Designing an antibody Fv against a bacterial HTH arsR-type domain-containing protein

Target sequence: MEKYNQINREHTHSHSTPIEEYPIGEETLYNLAELFKVFGDPTRIRILYALSAQELCVQDIADTLSMTQSAISHQLRILKQMSLVKYRRDGKTVYYSLADDHVSTIMKQGLEHVCE

Starting heavy chain (HC) and light chain (LC), each numbered sequentially: VH: QVQLVQSGAEVKKPGSSVKVSCKASGYTFTSYSISWVRQAPGQGLEWMGRINMGSGSTNYAQKFQGRVTITADKSTSTAYMELSSLRSEDTAVYYCARSELLVTLSYALDYWGQGTTVTVSS VL: QSVLTQPPSASGTPGQRVTISCSGSSSKVKAFYINWYQQLPGTAPKLLIYDNNKRPRGVPDRFSGSKSGTSASLAISGLQSEDEADYYCAAWDIFINEFVFGGGIKLTVL

Here is the predicted structure of the unmutated complex.
């Protein structure tokens, strides 16, 4: 019933090319879902929260969250693979920060929503 | 014993700059941040900015962005705050205060300097 | 508009319990970790409470902090004349990356 009504509404576009018109590709929506699964981890959210305030080395993140450095390094690898964090070297120390302003915006909008 | 000792009182003319020092002792300097907080006569506390003594990163309050510069010298365990384009409204006591990087996300200011009075007048 | 709002004054008598308030002007304050500072006349502020309810070493347990939603409270039991001071709530505002203070409250001990 609804599919029939949708086809009737769209027939003004002609039948010639409906198959070439994909709304936001399934692959893109899958990747979006995978991104939010990475955000949906309690440990990774705490890391992103800490990095929202300042860049931190692995030891500082671990101490701030009361976790081991190896556990934090593992999580940072996952975050790096999804382009949610970046790093810089300063001598022997590696400092992590949020990858860009998009990551910061996602975090802050989510925090604002759950605080409402 | 943790100590933060600030430089002495300053009298400045409008349009000039002031640079206040804060020498830290009694703790591992690079494991903490130093914040600068001011208090105008009869007024409340106002945070100006901070520097992470390990990474060198700074955060400034928007109100002071472009006028305040916070720096540090790790070799002397000393932080500095420079405020430019001074106005009479900048007359205040300026405090440095330490915040622990390892306390949770509160960034509490656990030790304070004695304060430095800056008077801006013609 | 201040993110953290405090009444201008409060009073109590020696031996009483007083509660000093701090109100968030936005639901964003639910994400804050509230600090409390005491400023005795003519002195630098002193940290009394961090992380909403934790006391640093050397702060007597008659000072206690709490937070509910967007409101925070500092309770002082066994009030003493030496407690006459200004009290500030404060927090790191993660949304703007600034440390913010309430306006302060003058506590008078009668």
């Amino acid at each position: 019933m609804e599919k029939y009504n949708q086809i009737n509404r769209e027939h003004t576009h002609s039948h010639s090319t409906p198959i070439e018109e994909y709304p936001i590709g399934e692959e893109t929506l899958y990747n979006l879902a995978e991104l939010f699964k990475v955000f949906g981890d309690p440990t990774r959210i705490r890391i992103l929260y800490a990095l929202s305030a300042q860049e931190l080395c692995v030891q500082d993140i671990a101490d701030t969250l009361s976790m081991t450095q190896s556990a934090i390094s593992h999580q940072l690898r996952i975050l790096k693979q999804m382009s949610l964090v970046k790093y810089r070297r300063d001598g022997k120390t590696v400092y992590y920060s949020l990858a860009d302003d998009h990551v910061s915006t996602i975090m802050k909008q989510g925090l604002e929503h759950v605080c409402e | 014993q943790v100590q933060l000792v600030q430089s002495g009182a300053e009298v400045k003319k409008p349009g000039s700059s002031v640079k206040v020092s804060c020498k830290a002792s009694g703790y591992t300097f690079t494991s903490y941040s130093i914040s600068w907080v001011r208090q105008a006569p009869g007024q409340g506390l106002e945070w100006m900015g901070r520097i992470n003594m390990g990474s060198g990163s700074t955060n400034y309050a928007q109100k002071f962005q472009g006028r305040v510069t916070i720096t540090a010298d790790k070799s002397t365990s000393t932080a500095y705050m420079e405020l430019s384009s001074l106005r009479s409204e900048d007359t205040a006591v300026y405090y440095c205060a330490r915040s622990e990087l390892l306390v949770t996300l509160s960034y509490a200011l656990d030790y304070w300097g004695q304060g430095t009075t800056v008077t801006v007048s013609s | 508009q201040s993110v953290l709002t405090q009444p201008p004054s409060a009073s109590g008598t020696p031996g009483q319990r007083v509660t000093i308030s701090c109100s968030g002007s936005s639901s964003k304050v639910k994400a804050f970790y509230i600090n409390w500072y005491q400023q005795l006349p003519g002195t630098a502020p002193k940290l009394l409470i961090y992380d909403n309810n934790k006391r640093p070493r050397g702060v007597p347990d008659r000072f206690s902090g709490s937070k509910s939603g967007t409101s925070a409270s500092l309770a002082i039991s066994g009030l003493q004349s030496e407690d006459e001071a200004d009290y500030y709530c404060a927090a790191w505002d993660i949304f703007i990356n600034e440390f913010v203070f309430g306006g302060g409250i003058k506590l008078t001990v009668l």

All structures and effects on binding described here come from a structure prediction model, not from experiments.

Q: In round 1, what does HC F29R do to the starting design?

A: It brings a predicted gain, and the variant becomes the reference, the design on which further changes are built and judged. Neither phenylalanine nor arginine at this CDR-H1 position holds a steady contact with the target here. Elsewhere, LC Lys28 leaves target Glu112, and LC Lys30 loses its hydrogen bond to the backbone of target Cys115. The contacts do not explain the gain.

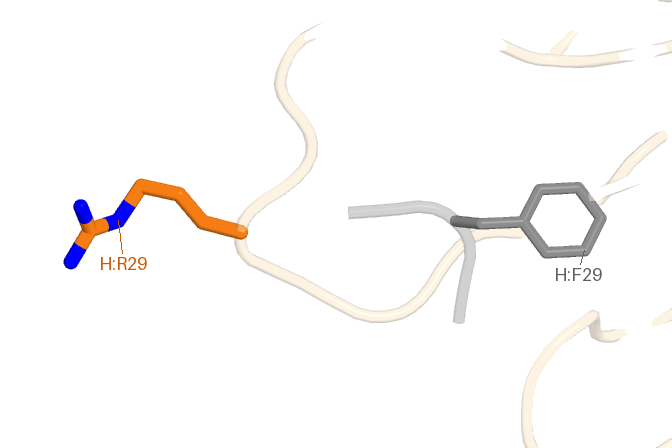
HC F29R, with the old side chain gray and the new one orange; target residues, blue in close-ups, are too distant to appear. Only one of the repeated predictions is pictured each time, with dashes for its possible hydrogen bonds; a bond that most other predictions lack is treated as absent in the text.

Q: How does round 2 fare with HC S33D/V103A and LC P56A?

A: The result is a predicted gain, and all three changes enter the reference. In CDR-H1, Asp33 only grazes target Gln54, as serine did. In CDR-H3, Ala103 brushes target Asp63 and Thr64, where valine had no steady contact, while CDR-L2 position 56 stays off the interface. HC Ser57 loses its hydrogen bond to target Glu55. No single change can take the credit.

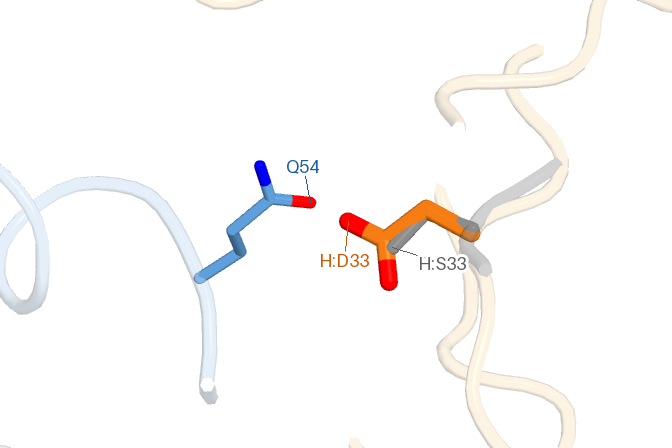
HC S33D beside target Gln54.

Q: What comes of HC Y107H and LC S27T/N97R in round 3?

A: A predicted loss follows, so the reference stands. In CDR-H3, Tyr107 rested against target Gln54, whereas histidine merely skims Ala53. LC Thr27 settles against target Glu112. In CDR-L3, Arg97 hydrogen-bonds to target Ser104 and the Ser52 backbone, but brings its positive charge near Lys108. That repulsion and the missing tyrosine packing may outweigh the new bonds.

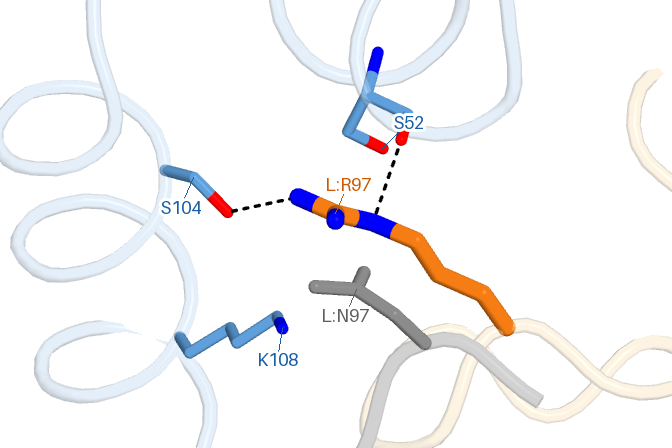
LC N97R with target Ser52, Ser104 and Lys108.

Q: Round 4 tries HC S99I/A103P in CDR-H3. What happens?

A: Predicted binding is about level, and neither change is kept. The Pro103 backbone hydrogen-bonds to target Arg46, while Ile99 gives up serine's faint contact with target Gln54. HC Tyr107 gains a hydrogen bond to that glutamine, but the salt bridge that HC Arg29 now makes to target Asp60 in the reference disappears. These exchanges may roughly cancel.

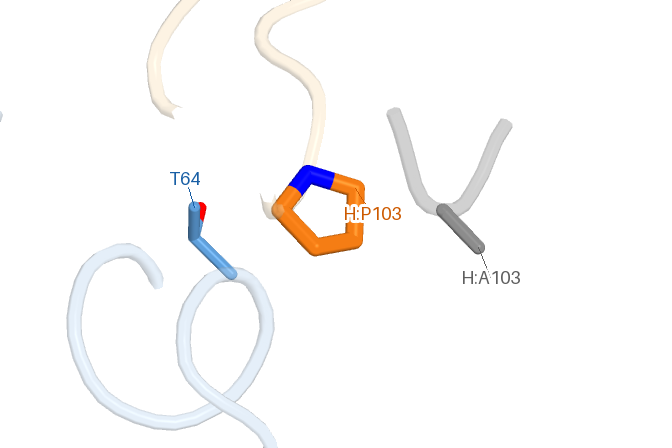
HC A103P near target Thr64.

Q: What is the effect of HC N52L alone in round 5?

A: It causes a large predicted loss and is dropped. In CDR-H2, Asn52 lies against target Glu55, whereas leucine hardly reaches Gln54 or Glu55. New hydrogen bonds from HC Ser55 and Ser57 to target Glu55 do not compensate. This polar target loop probably suits a small amide better than a hydrocarbon side chain.

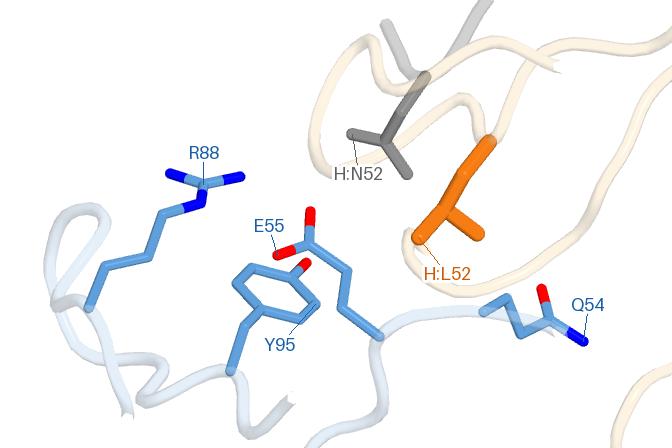
HC N52L with target Gln54, Glu55, Arg88 and Tyr95.

Q: Where do HC L101N and LC K30F/Y33I lead in round 6?

A: They lead to a large predicted loss, leaving the reference in place. In CDR-H3, Leu101 packs against target Leu56 and Asp60, while asparagine only brushes Thr64. In CDR-L1, Phe30 still meets target Cys115 but lacks the hydrogen bond to its backbone that Lys30 has regained in the reference. LC Ile33 loses tyrosine's packing against target Tyr49. Weaker contacts on both chains plausibly contribute.

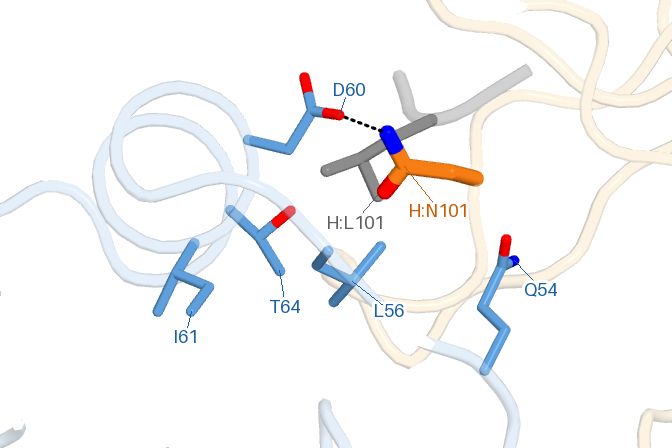
HC L101N among target Gln54, Leu56, Asp60, Ile61 and Thr64.

Q: How about HC A103P with LC K30R/I94L in round 7?

A: The predicted loss is large, and the set is discarded. HC Pro103 again bonds to target Arg46, but LC Arg30 loses lysine's hold on target Cys115. In CDR-L3, Leu94 keeps target Tyr49 and Leu111 while losing Ser52. Since the proline was tolerated in round 4, albeit with another partner, suspicion falls on the LC changes, where shape may matter even when charge or hydrophobicity is preserved.

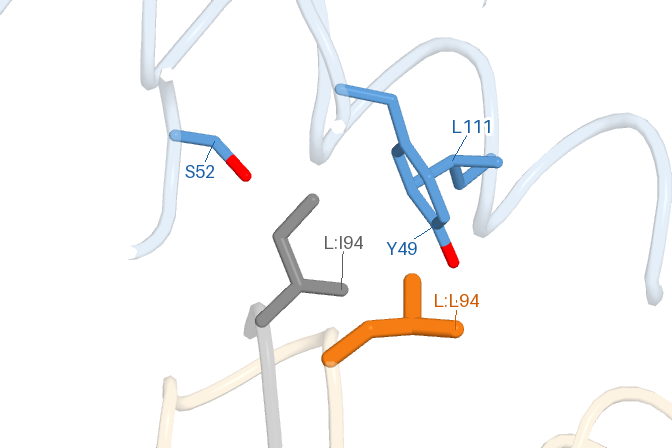
LC I94L with target Tyr49, Ser52 and Leu111.

Q: What does round 8 show for HC L105P and LC K30E?

A: It shows a predicted loss, and the reference is retained. In CDR-H3, Leu105 sits against target Ala50 and Thr64; proline keeps Thr64 and trades Ala50 for Tyr49. LC Glu30 scarcely meets target Cys115. Its side chain cannot donate lysine's hydrogen bond, and its negative charge may be unwelcome at the target's acidic C-terminal end.

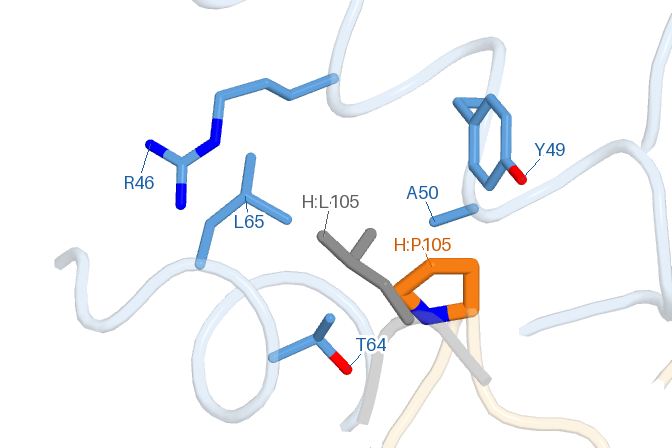
HC L105P among target Arg46, Tyr49, Ala50, Thr64 and Leu65.

Q: Round 9 introduces HC S99T/L105D. How does it compare?

A: It suffers a large predicted loss and is set aside. In the reference, HC Ser99 grazes target Gln54 and HC Leu105 covers target Ala50 and Thr64. The variant cannot be placed reliably, so its contacts are unknown. Burying a charged aspartate on that fairly nonpolar patch is a likely cost, though the two changes are not separated.

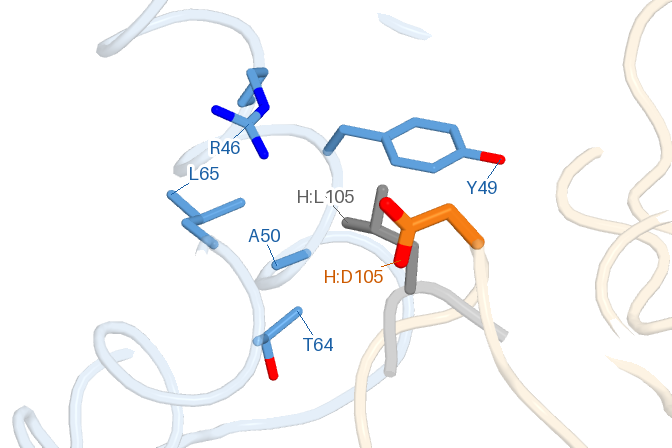
HC L105D with target Arg46, Tyr49, Ala50, Thr64 and Leu65.

Q: What follows from HC L101E/T104N and LC K30L in round 10?

A: A large predicted loss rules them out. The binding geometry is too uncertain to read new contacts. HC Glu101 would put a negative charge where leucine met target Leu56 and Asp60, and the LC Leu30 side chain could not hydrogen-bond to target Cys115. HC Thr104 only skimmed target Thr64, so its role is harder to judge.

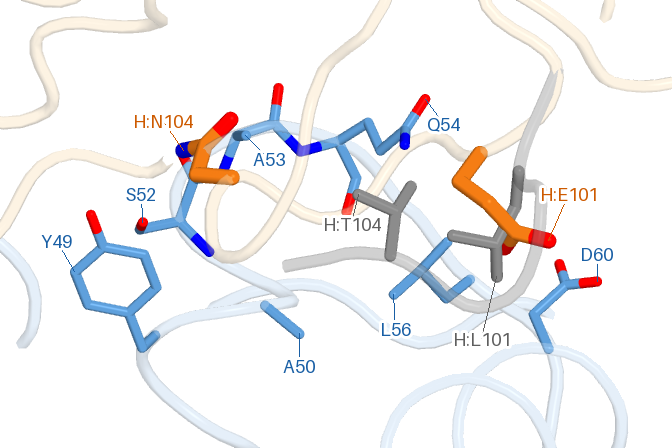
HC L101E/T104N overlaid on the reference pose, with target residues including Gln54, Leu56 and Asp60.

Q: How do HC L101M and LC F95R perform in round 11?

A: They produce a large predicted loss and are not kept. No trustworthy arrangement of the complex emerges. In the reference, CDR-L3 Phe95 lies against target Lys108, Leu111 and Glu112; arginine would replace that aromatic face with a positive charge beside the lysine. Methionine may also fit target Leu56 and Asp60 less well than HC Leu101 does.

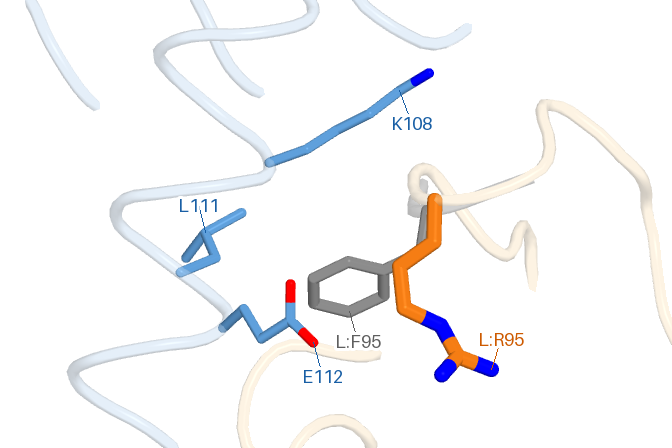
LC F95R overlaid on the reference pose, with target Lys108, Leu111 and Glu112.

Q: What does HC A108P do in round 12?

A: The prediction is essentially unchanged, so alanine stays. Neither residue steadily contacts the target, and this part of CDR-H3 appears to tolerate proline's backbone restriction without benefiting from it.

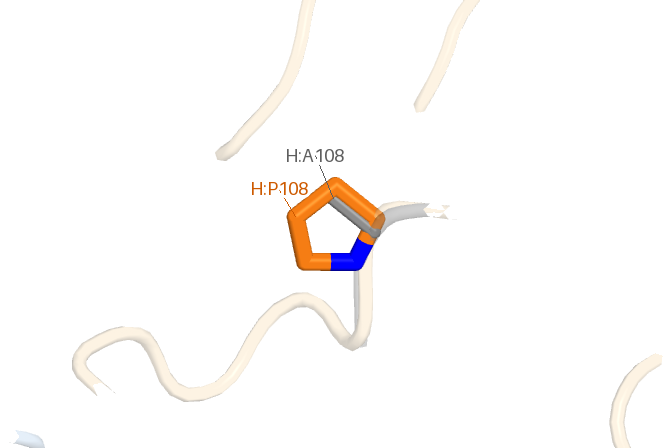
HC A108P, with no target residue near enough to draw.

Q: Round 13 restores two starting residues through HC R29F and LC A56P. With what result?

A: The reversal brings a large predicted loss, so the reference holds. HC Phe29 cannot form arginine's salt bridge to target Asp60, while LC position 56 has no steady contact either way. CDR-H3 packing rearranges, and the LC Ala31 backbone loses its hydrogen bond to target Tyr49. The missing salt bridge is the most direct explanation, although an indirect effect of the proline remains possible.

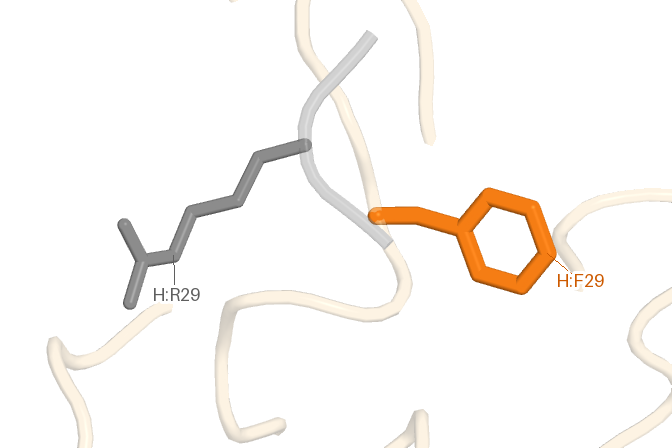
HC R29F, with no target residue near enough to draw.

Q: What happens with HC L109M and LC F99I in round 14?

A: They yield a predicted gain and join the reference. Neither position, in CDR-H3 and CDR-L3 respectively, steadily touches the target before or after. Elsewhere, HC Tyr107 gains a hydrogen bond to target Gln54, the HC Ser55 backbone bonds to target Tyr95, and LC Trp92 meets target Tyr49, while HC Leu101 leaves target Asp60. The pair may act indirectly by adjusting how the loops sit.

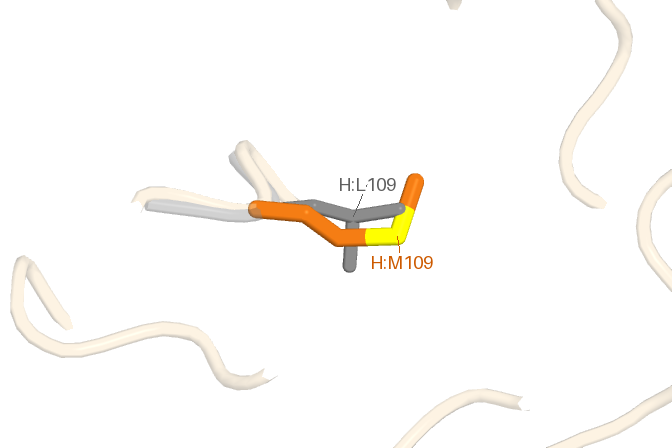
HC L109M, with no target residue near enough to draw.

The best design overall carries HC F29R/S33D/V103A/L109M and LC P56A/F99I. It shows a large predicted gain over the start and a confidently modelled interface.

Its sequences: VH: QVQLVQSGAEVKKPGSSVKVSCKASGYTRTSYDISWVRQAPGQGLEWMGRINMGSGSTNYAQKFQGRVTITADKSTSTAYMELSSLRSEDTAVYYCARSELLATLSYAMDYWGQGTTVTVSS VL: QSVLTQPPSASGTPGQRVTISCSGSSSKVKAFYINWYQQLPGTAPKLLIYDNNKRARGVPDRFSGSKSGTSASLAISGLQSEDEADYYCAAWDIFINEIVFGGGIKLTVL

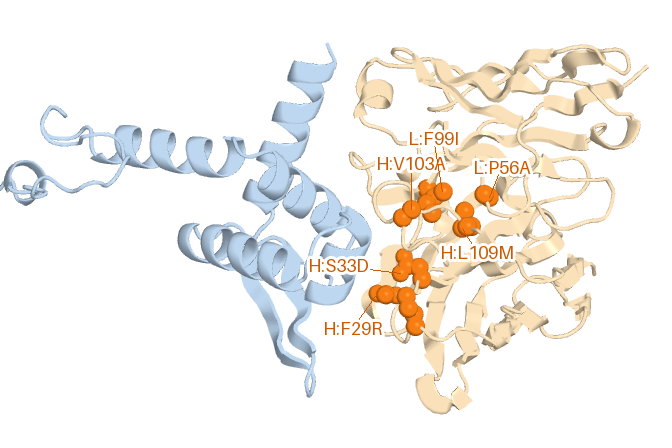
The whole final complex, with the target pale blue, the binder pale orange and side chains that differ from the start as orange spheres.

Q: What does this target want from a binder?

A: The predictions favor a positive side chain at HC 29, where arginine ends up pairing with target Asp60 and Asp63. Around target Gln54 they favor hydrogen-bonding partners, supplied by HC Asp33, Arg50, Asn52 and Tyr107. The helical surface around target Tyr49 takes hydrophobic and aromatic packing from HC Leu105 and LC Tyr33, Trp92 and Ile94. Along the target's C-terminal helix, the preferred residues are LC Phe95 against Leu111 and LC Lys30 bonding to the Cys115 backbone.

The clearest thing to avoid is leucine at HC 52, which gives a large predicted loss on its own. The predictions also disfavor replacing HC Leu101, HC Leu105 or LC Lys30, and placing arginine near target Lys108, though that evidence comes from combined changes. Positions without direct contact, such as HC 109 and LC 99, can still improve the modelled fit.